Nanobody variants against a Chloroflexota SCP2 domain-containing protein

Target, an SCP2 domain-containing protein from Chloroflexota: MSIPFPSDAWIKAMMEDLNQSQAYEEAAKNWEGDFYFVIEPGGSLDHTVILYMDLWHGKCREAYEVKDPEARQPAFWLSGPVQTWKKVMTRQLDPIQAMMTGQLRLRGNMAMVMKNVRAAKELVESCTRIPTIFPV

Starting nanobody: QVQLVESGGGMVQPGGSLRLSCAASGFTIGDSFLSWVRRAPGKGPEWVSDIIPVTGDIWYADSVKGRFTISRDNAKNTLYLQMNSLKPEDTALYYCARLEYEGDELTIHWGQGTQVTVSS

The site is largely helical, including target M100, M110, A111 and M114, with loop residues D94, G108 and N109 and strand residue L106. The binder meets it with F33 (CDR1), W47 (framework), D50, I52, V54 and W59 (CDR2), and L99, Y101, D104 and its own L106 (CDR3). Numbering is sequential along each chain and follows no antibody scheme.

All structures and binding effects are model predictions, and experiments might show otherwise. Each mutant is made from and compared with the template, the best design so far. Mutations are always in the binder.

Mutant 1. The W59L variant's affinity is estimated to be far lower than the template's. W59 lies against target loop residues G108 and N109, and with leucine no reliable pose emerges. A broad, flat ring probably covers this glycine-containing loop better than a branched chain can.

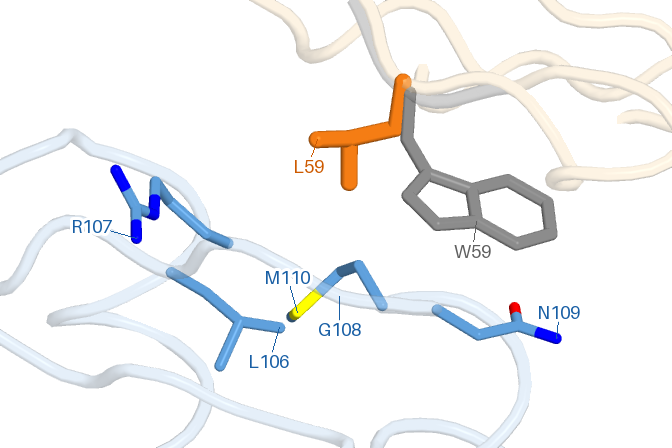
W59L laid onto the template's pose near target G108 and N109, with the old side chain gray, the new one orange and target residues blue. Each close-up shows one of several predicted models, with close polar atoms joined by dashes; the discussion ignores those that don't recur across predictions.

Mutant 2. In the V54F variant, predicted binding is about as strong as in the template. Valine and phenylalanine both rest on target T101, and the larger ring finds no further partner. V54 stays.

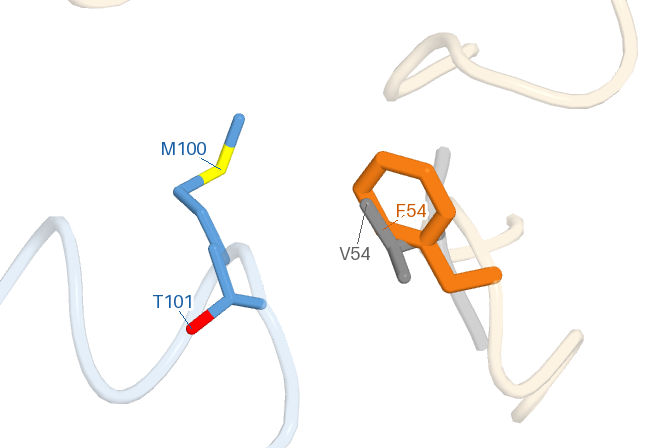
V54F beside target M100 and T101.

Mutant 3. Under Y101F, computed binding is far worse. Y101 hydrogen-bonds to target D94 and also touches I96, Q97, M100 and V117, whereas the mutant cannot be placed with confidence. Only the hydroxyl is removed, which suggests that this template depends on its hydrogen bond.

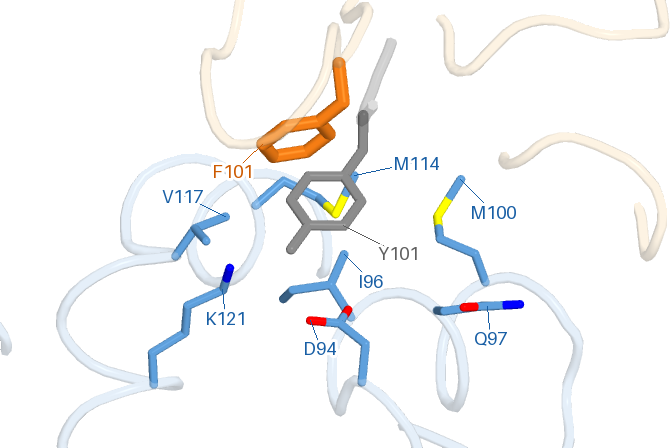
Y101F among target D94, I96, Q97, M100 and V117.

Mutant 4. The F33N mutant is expected to bind less avidly than the template. F33 sits on target M110, A111 and M114, and the pose becomes uncertain with asparagine. A small polar amide likely suits this nonpolar patch poorly.

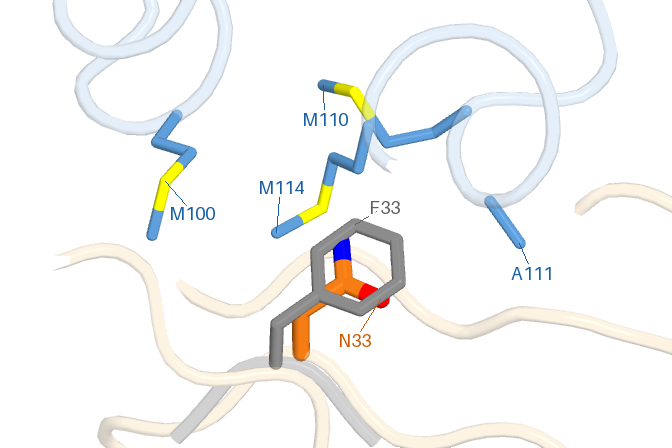
F33N facing target M100, M110, A111 and M114.

Mutant 5. The W59Q variant's estimated affinity falls far below the template's. The ring over target G108 and N109 is gone, and no dependable pose remains. Neither polar glutamine nor nonpolar leucine replaces it, pointing to tryptophan's size and shape.

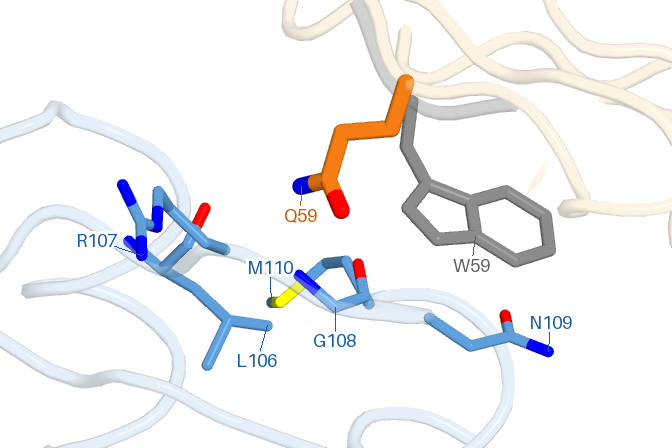
W59Q laid onto the template's pose along target L106 to M110.

Mutant 6. With F33L and V54R together, modelled binding is far weaker than in the template. The old residues touch target M110, A111 and M114, and T101, respectively. The mutant has no settled pose, and this pair alone cannot show which mutation is responsible.

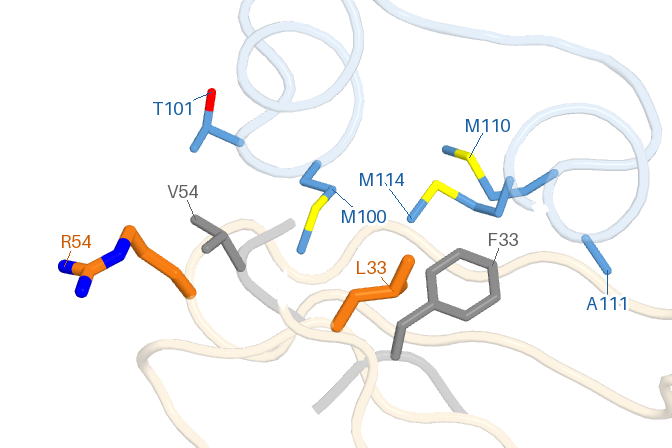
F33L and V54R with target M100, T101, M110, A111 and M114.

Mutant 7. Under Y101D, predicted binding is far worse, and the pose is unresolved. Aspartate removes the ring that covers target I96, M100 and V117, and probably brings a repelling negative charge near target D94.

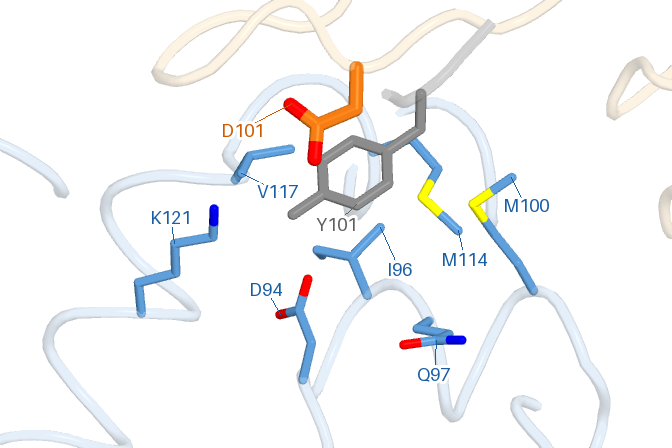
Y101D among target D94, I96, M100 and V117.

Mutant 8. The F33L mutant is expected to bind far more avidly than the template. Leucine keeps the contacts with target M110, A111 and M114 and adds M100, apparently fitting between the methionines better than the rigid ring. This implicates V54R in mutant 6. F33L enters the template.

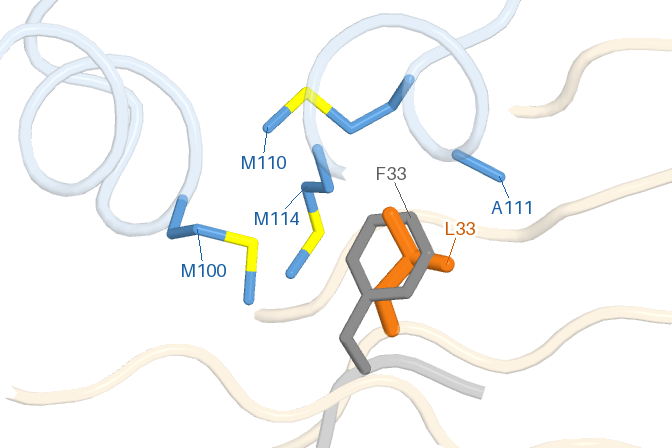
F33L against target M100, M110, A111 and M114.

Mutant 9. The I29L variant's affinity is estimated to be far lower than the template's. I29, in CDR1, has no lasting target contact and the mutant has no reliable pose, so contacts do not explain the loss. Isoleucine may support the loop's shape.

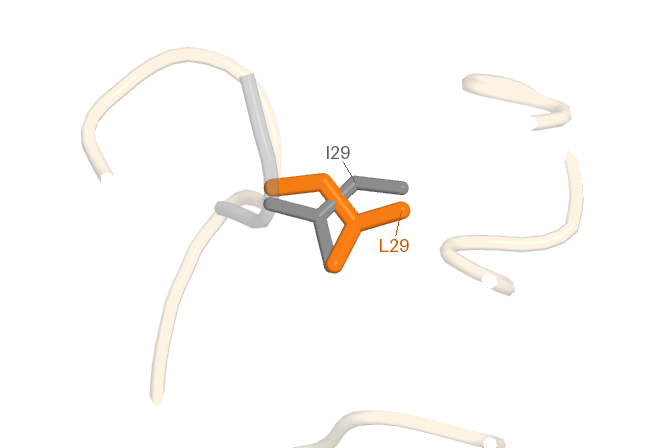
I29L laid onto the template's pose, with no target residue near enough to draw.

Mutant 10. With G30I and L106V, computed binding is far weaker than in the template. G30, in CDR1, makes no steady contact, while binder L106 leans on target M114 and K115. The mutant's placement is uncertain, and either a stiffer CDR1 or a shorter CDR3 side chain could contribute.

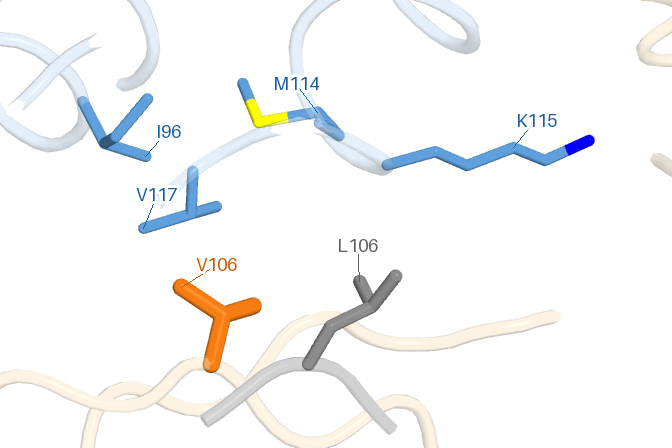
L106V near target I96, M114, K115 and V117.

Mutant 11. Under L106V alone, predicted binding is far worse, again without a trustworthy pose. This mutation could therefore account for the previous loss. In this template, leucine's longer reach toward target M114 and K115 seems to matter.

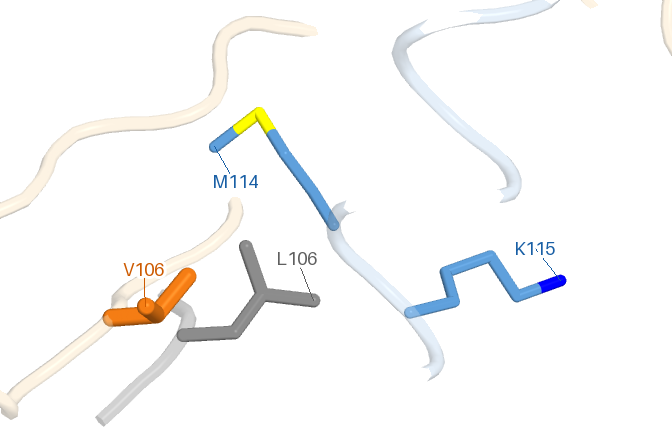
L106V laid onto the template's pose beside target M114 and K115.

Mutant 12. The I52Q mutant is expected to bind far more avidly than the template. I52, on target M100 in the starting design, rests on M110 in this template. Glutamine keeps that contact and adds a hydrogen bond to the backbone of target L106, the likely source of the gain, although binder L33 loses target M100. I52Q is carried forward.

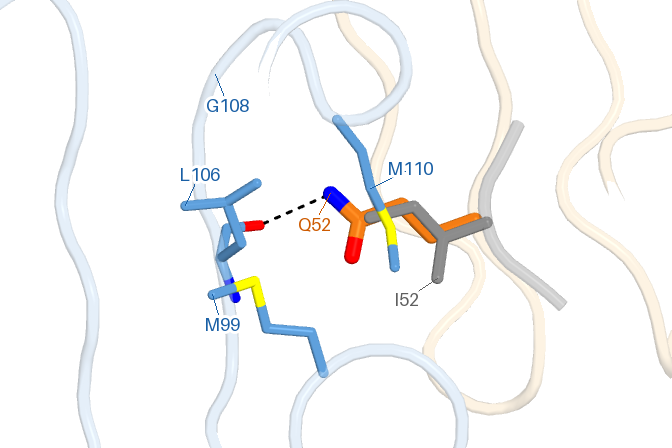
I52Q with target M99, L106, G108 and M110.

Mutant 13. With D57S and Y101F, estimated affinity is close to the template's. In CDR2, D57 only grazes target L106, whereas serine hydrogen-bonds to its backbone. F101 loses target D94, keeps I96 and V117 and gains M114, and binder D104 no longer sits near the like charge of D94. These changes may offset the missing hydroxyl, or the newer template may tolerate its loss better. Neither mutation is kept.

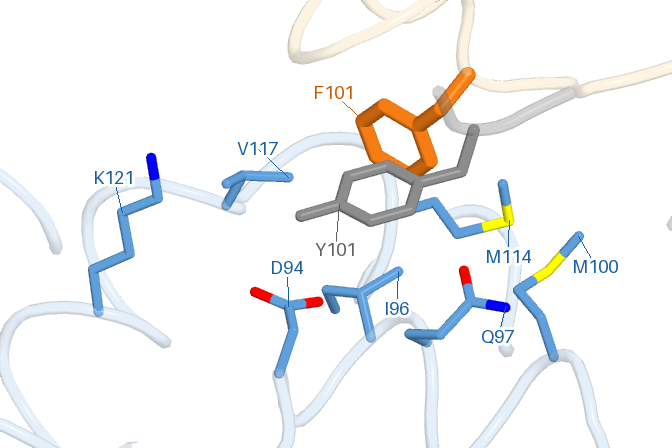
Y101F among target D94, I96, M114 and V117.

Mutant 14. In the D50L variant, modelled binding is far weaker than in the template. D50 hydrogen-bonds to the backbone of target M110 and A111. Leucine's side chain cannot do this, which plausibly explains why no convincing pose appears.

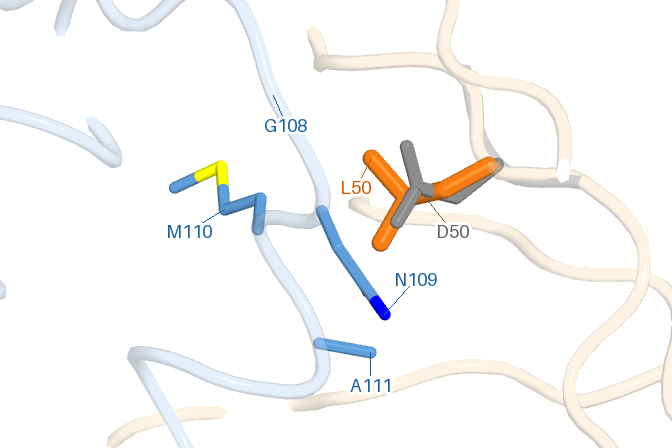
D50L laid onto the template's pose by target G108 to A111.

Mutant 15. Under Q52M and L99A, computed binding is far worse. Methionine still touches target M110 but loses the hydrogen bond to target L106. Binder L99 covers target A111 and M114, whereas alanine only brushes M100 and M114. Binder L33 also loses A111 and M114, though Y101 gains M114. Both mutations may contribute.

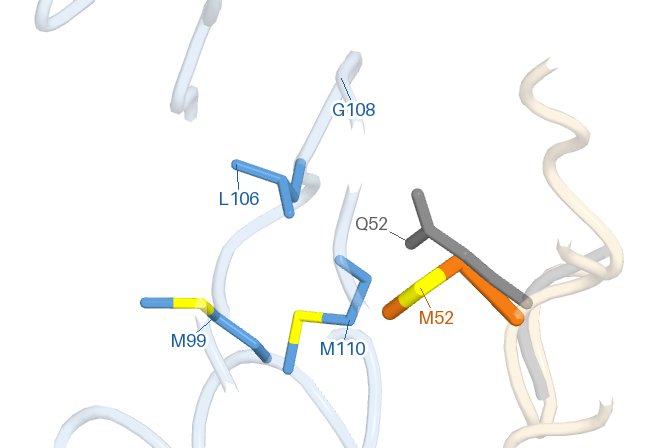
Q52M with target M99, L106, G108 and M110.

Mutant 16. The P53E mutant is expected to bind far less avidly than the template. P53, in CDR2, presses on target M100, and glutamate leaves the pose undetermined. It may both loosen the loop and put charge against a nonpolar surface.

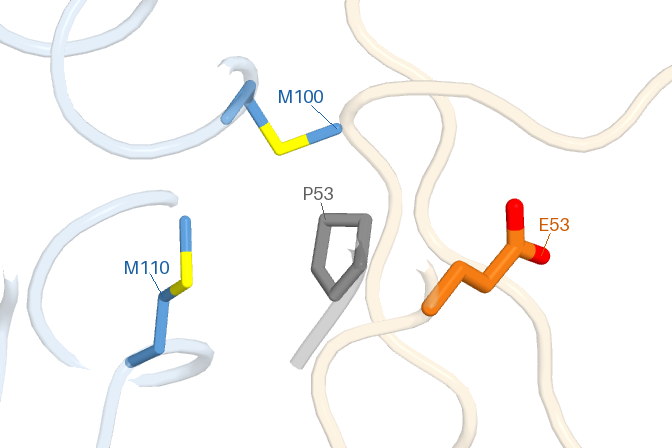
P53E laid onto the template's pose near target M100 and M110.

Mutant 17. The L33I variant's estimated affinity is far below the template's. Isoleucine keeps target M110 and M114 but trades A111 for M100, while binder Y101 gains M114. Branching nearer the backbone may spoil the fit at A111, though these modest shifts hardly explain so large a loss.

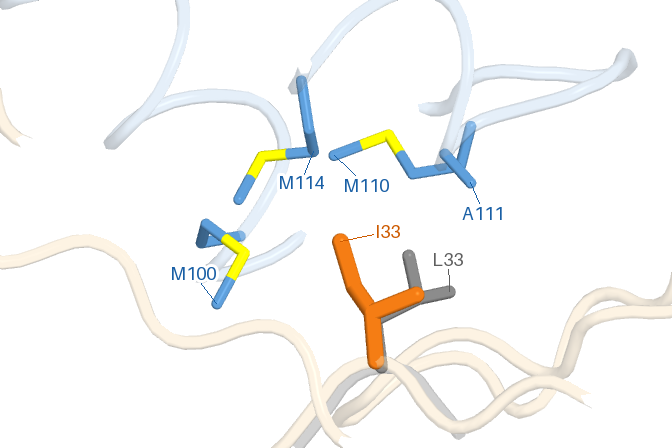
L33I against target M100, M110, A111 and M114.

Mutant 18. With E100S and L106V, predicted binding is stronger than in the template. In CDR3, E100 only skims target M114, and serine skims M100 and M114. Binder V106 keeps target M114 but loses K115, so the contacts do not explain the gain. E100S, or I52Q acquired since mutant 11, may make valine acceptable, but no mutant isolates this. Both mutations are kept.

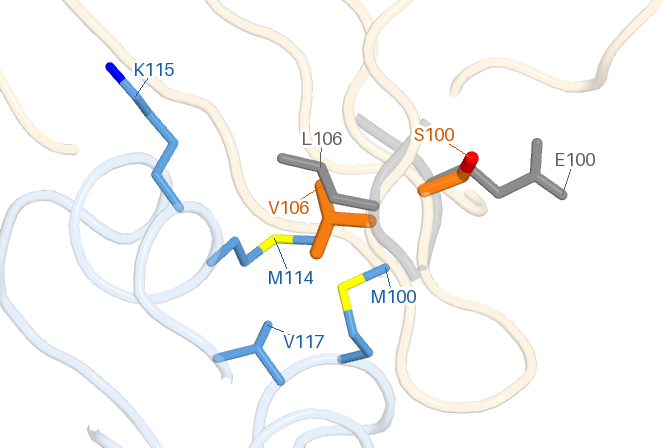
E100S and L106V with target M100, M114, K115 and V117.

The best design overall is mutant 18, which carries F33L, I52Q, E100S and L106V. It is predicted to bind far better than the start, with a confidently modelled interface.

Final sequence: QVQLVESGGGMVQPGGSLRLSCAASGFTIGDSLLSWVRRAPGKGPEWVSDIQPVTGDIWYADSVKGRFTISRDNAKNTLYLQMNSLKPEDTALYYCARLSYEGDEVTIHWGQGTQVTVSS

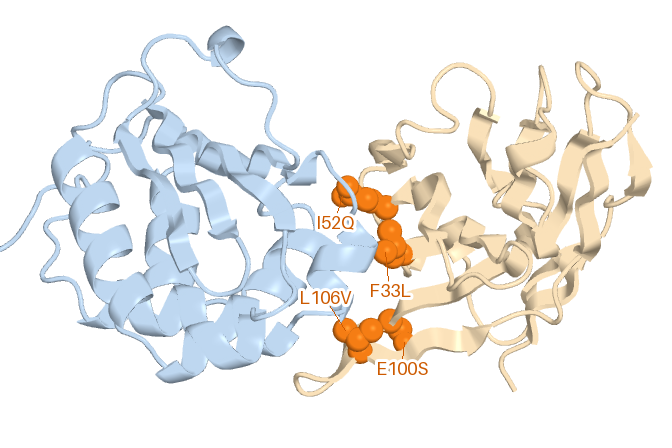
The final complex, with the target pale blue, the binder pale orange and side chains that differ from the start as orange spheres.

The predictions favor a closely fitted nonpolar cover over target M100, M110, A111 and M114, supplied by binder L33, W47, P53, L99 and V106. Shape matters at position 33, where leucine outranks phenylalanine and isoleucine. Beside this cover they favor polar side chains that reach the target's backbone, D50 to M110 and A111 and Q52 to L106, and the broad ring of W59 over target G108 and N109. In CDR3, Y101 joins aromatic packing to a hydrogen bond with target D94, and D104, never varied, forms a salt bridge with target K121.

The predictions disfavor asparagine at binder position 33, leucine at 29 or 50, smaller residues at 59, and charge at 53, 101 and probably 54, which accepts valine or phenylalanine. Y101F and L106V depend on context: each is predicted to be very costly alone in an earlier template, and is tolerated only in a later one alongside another mutation.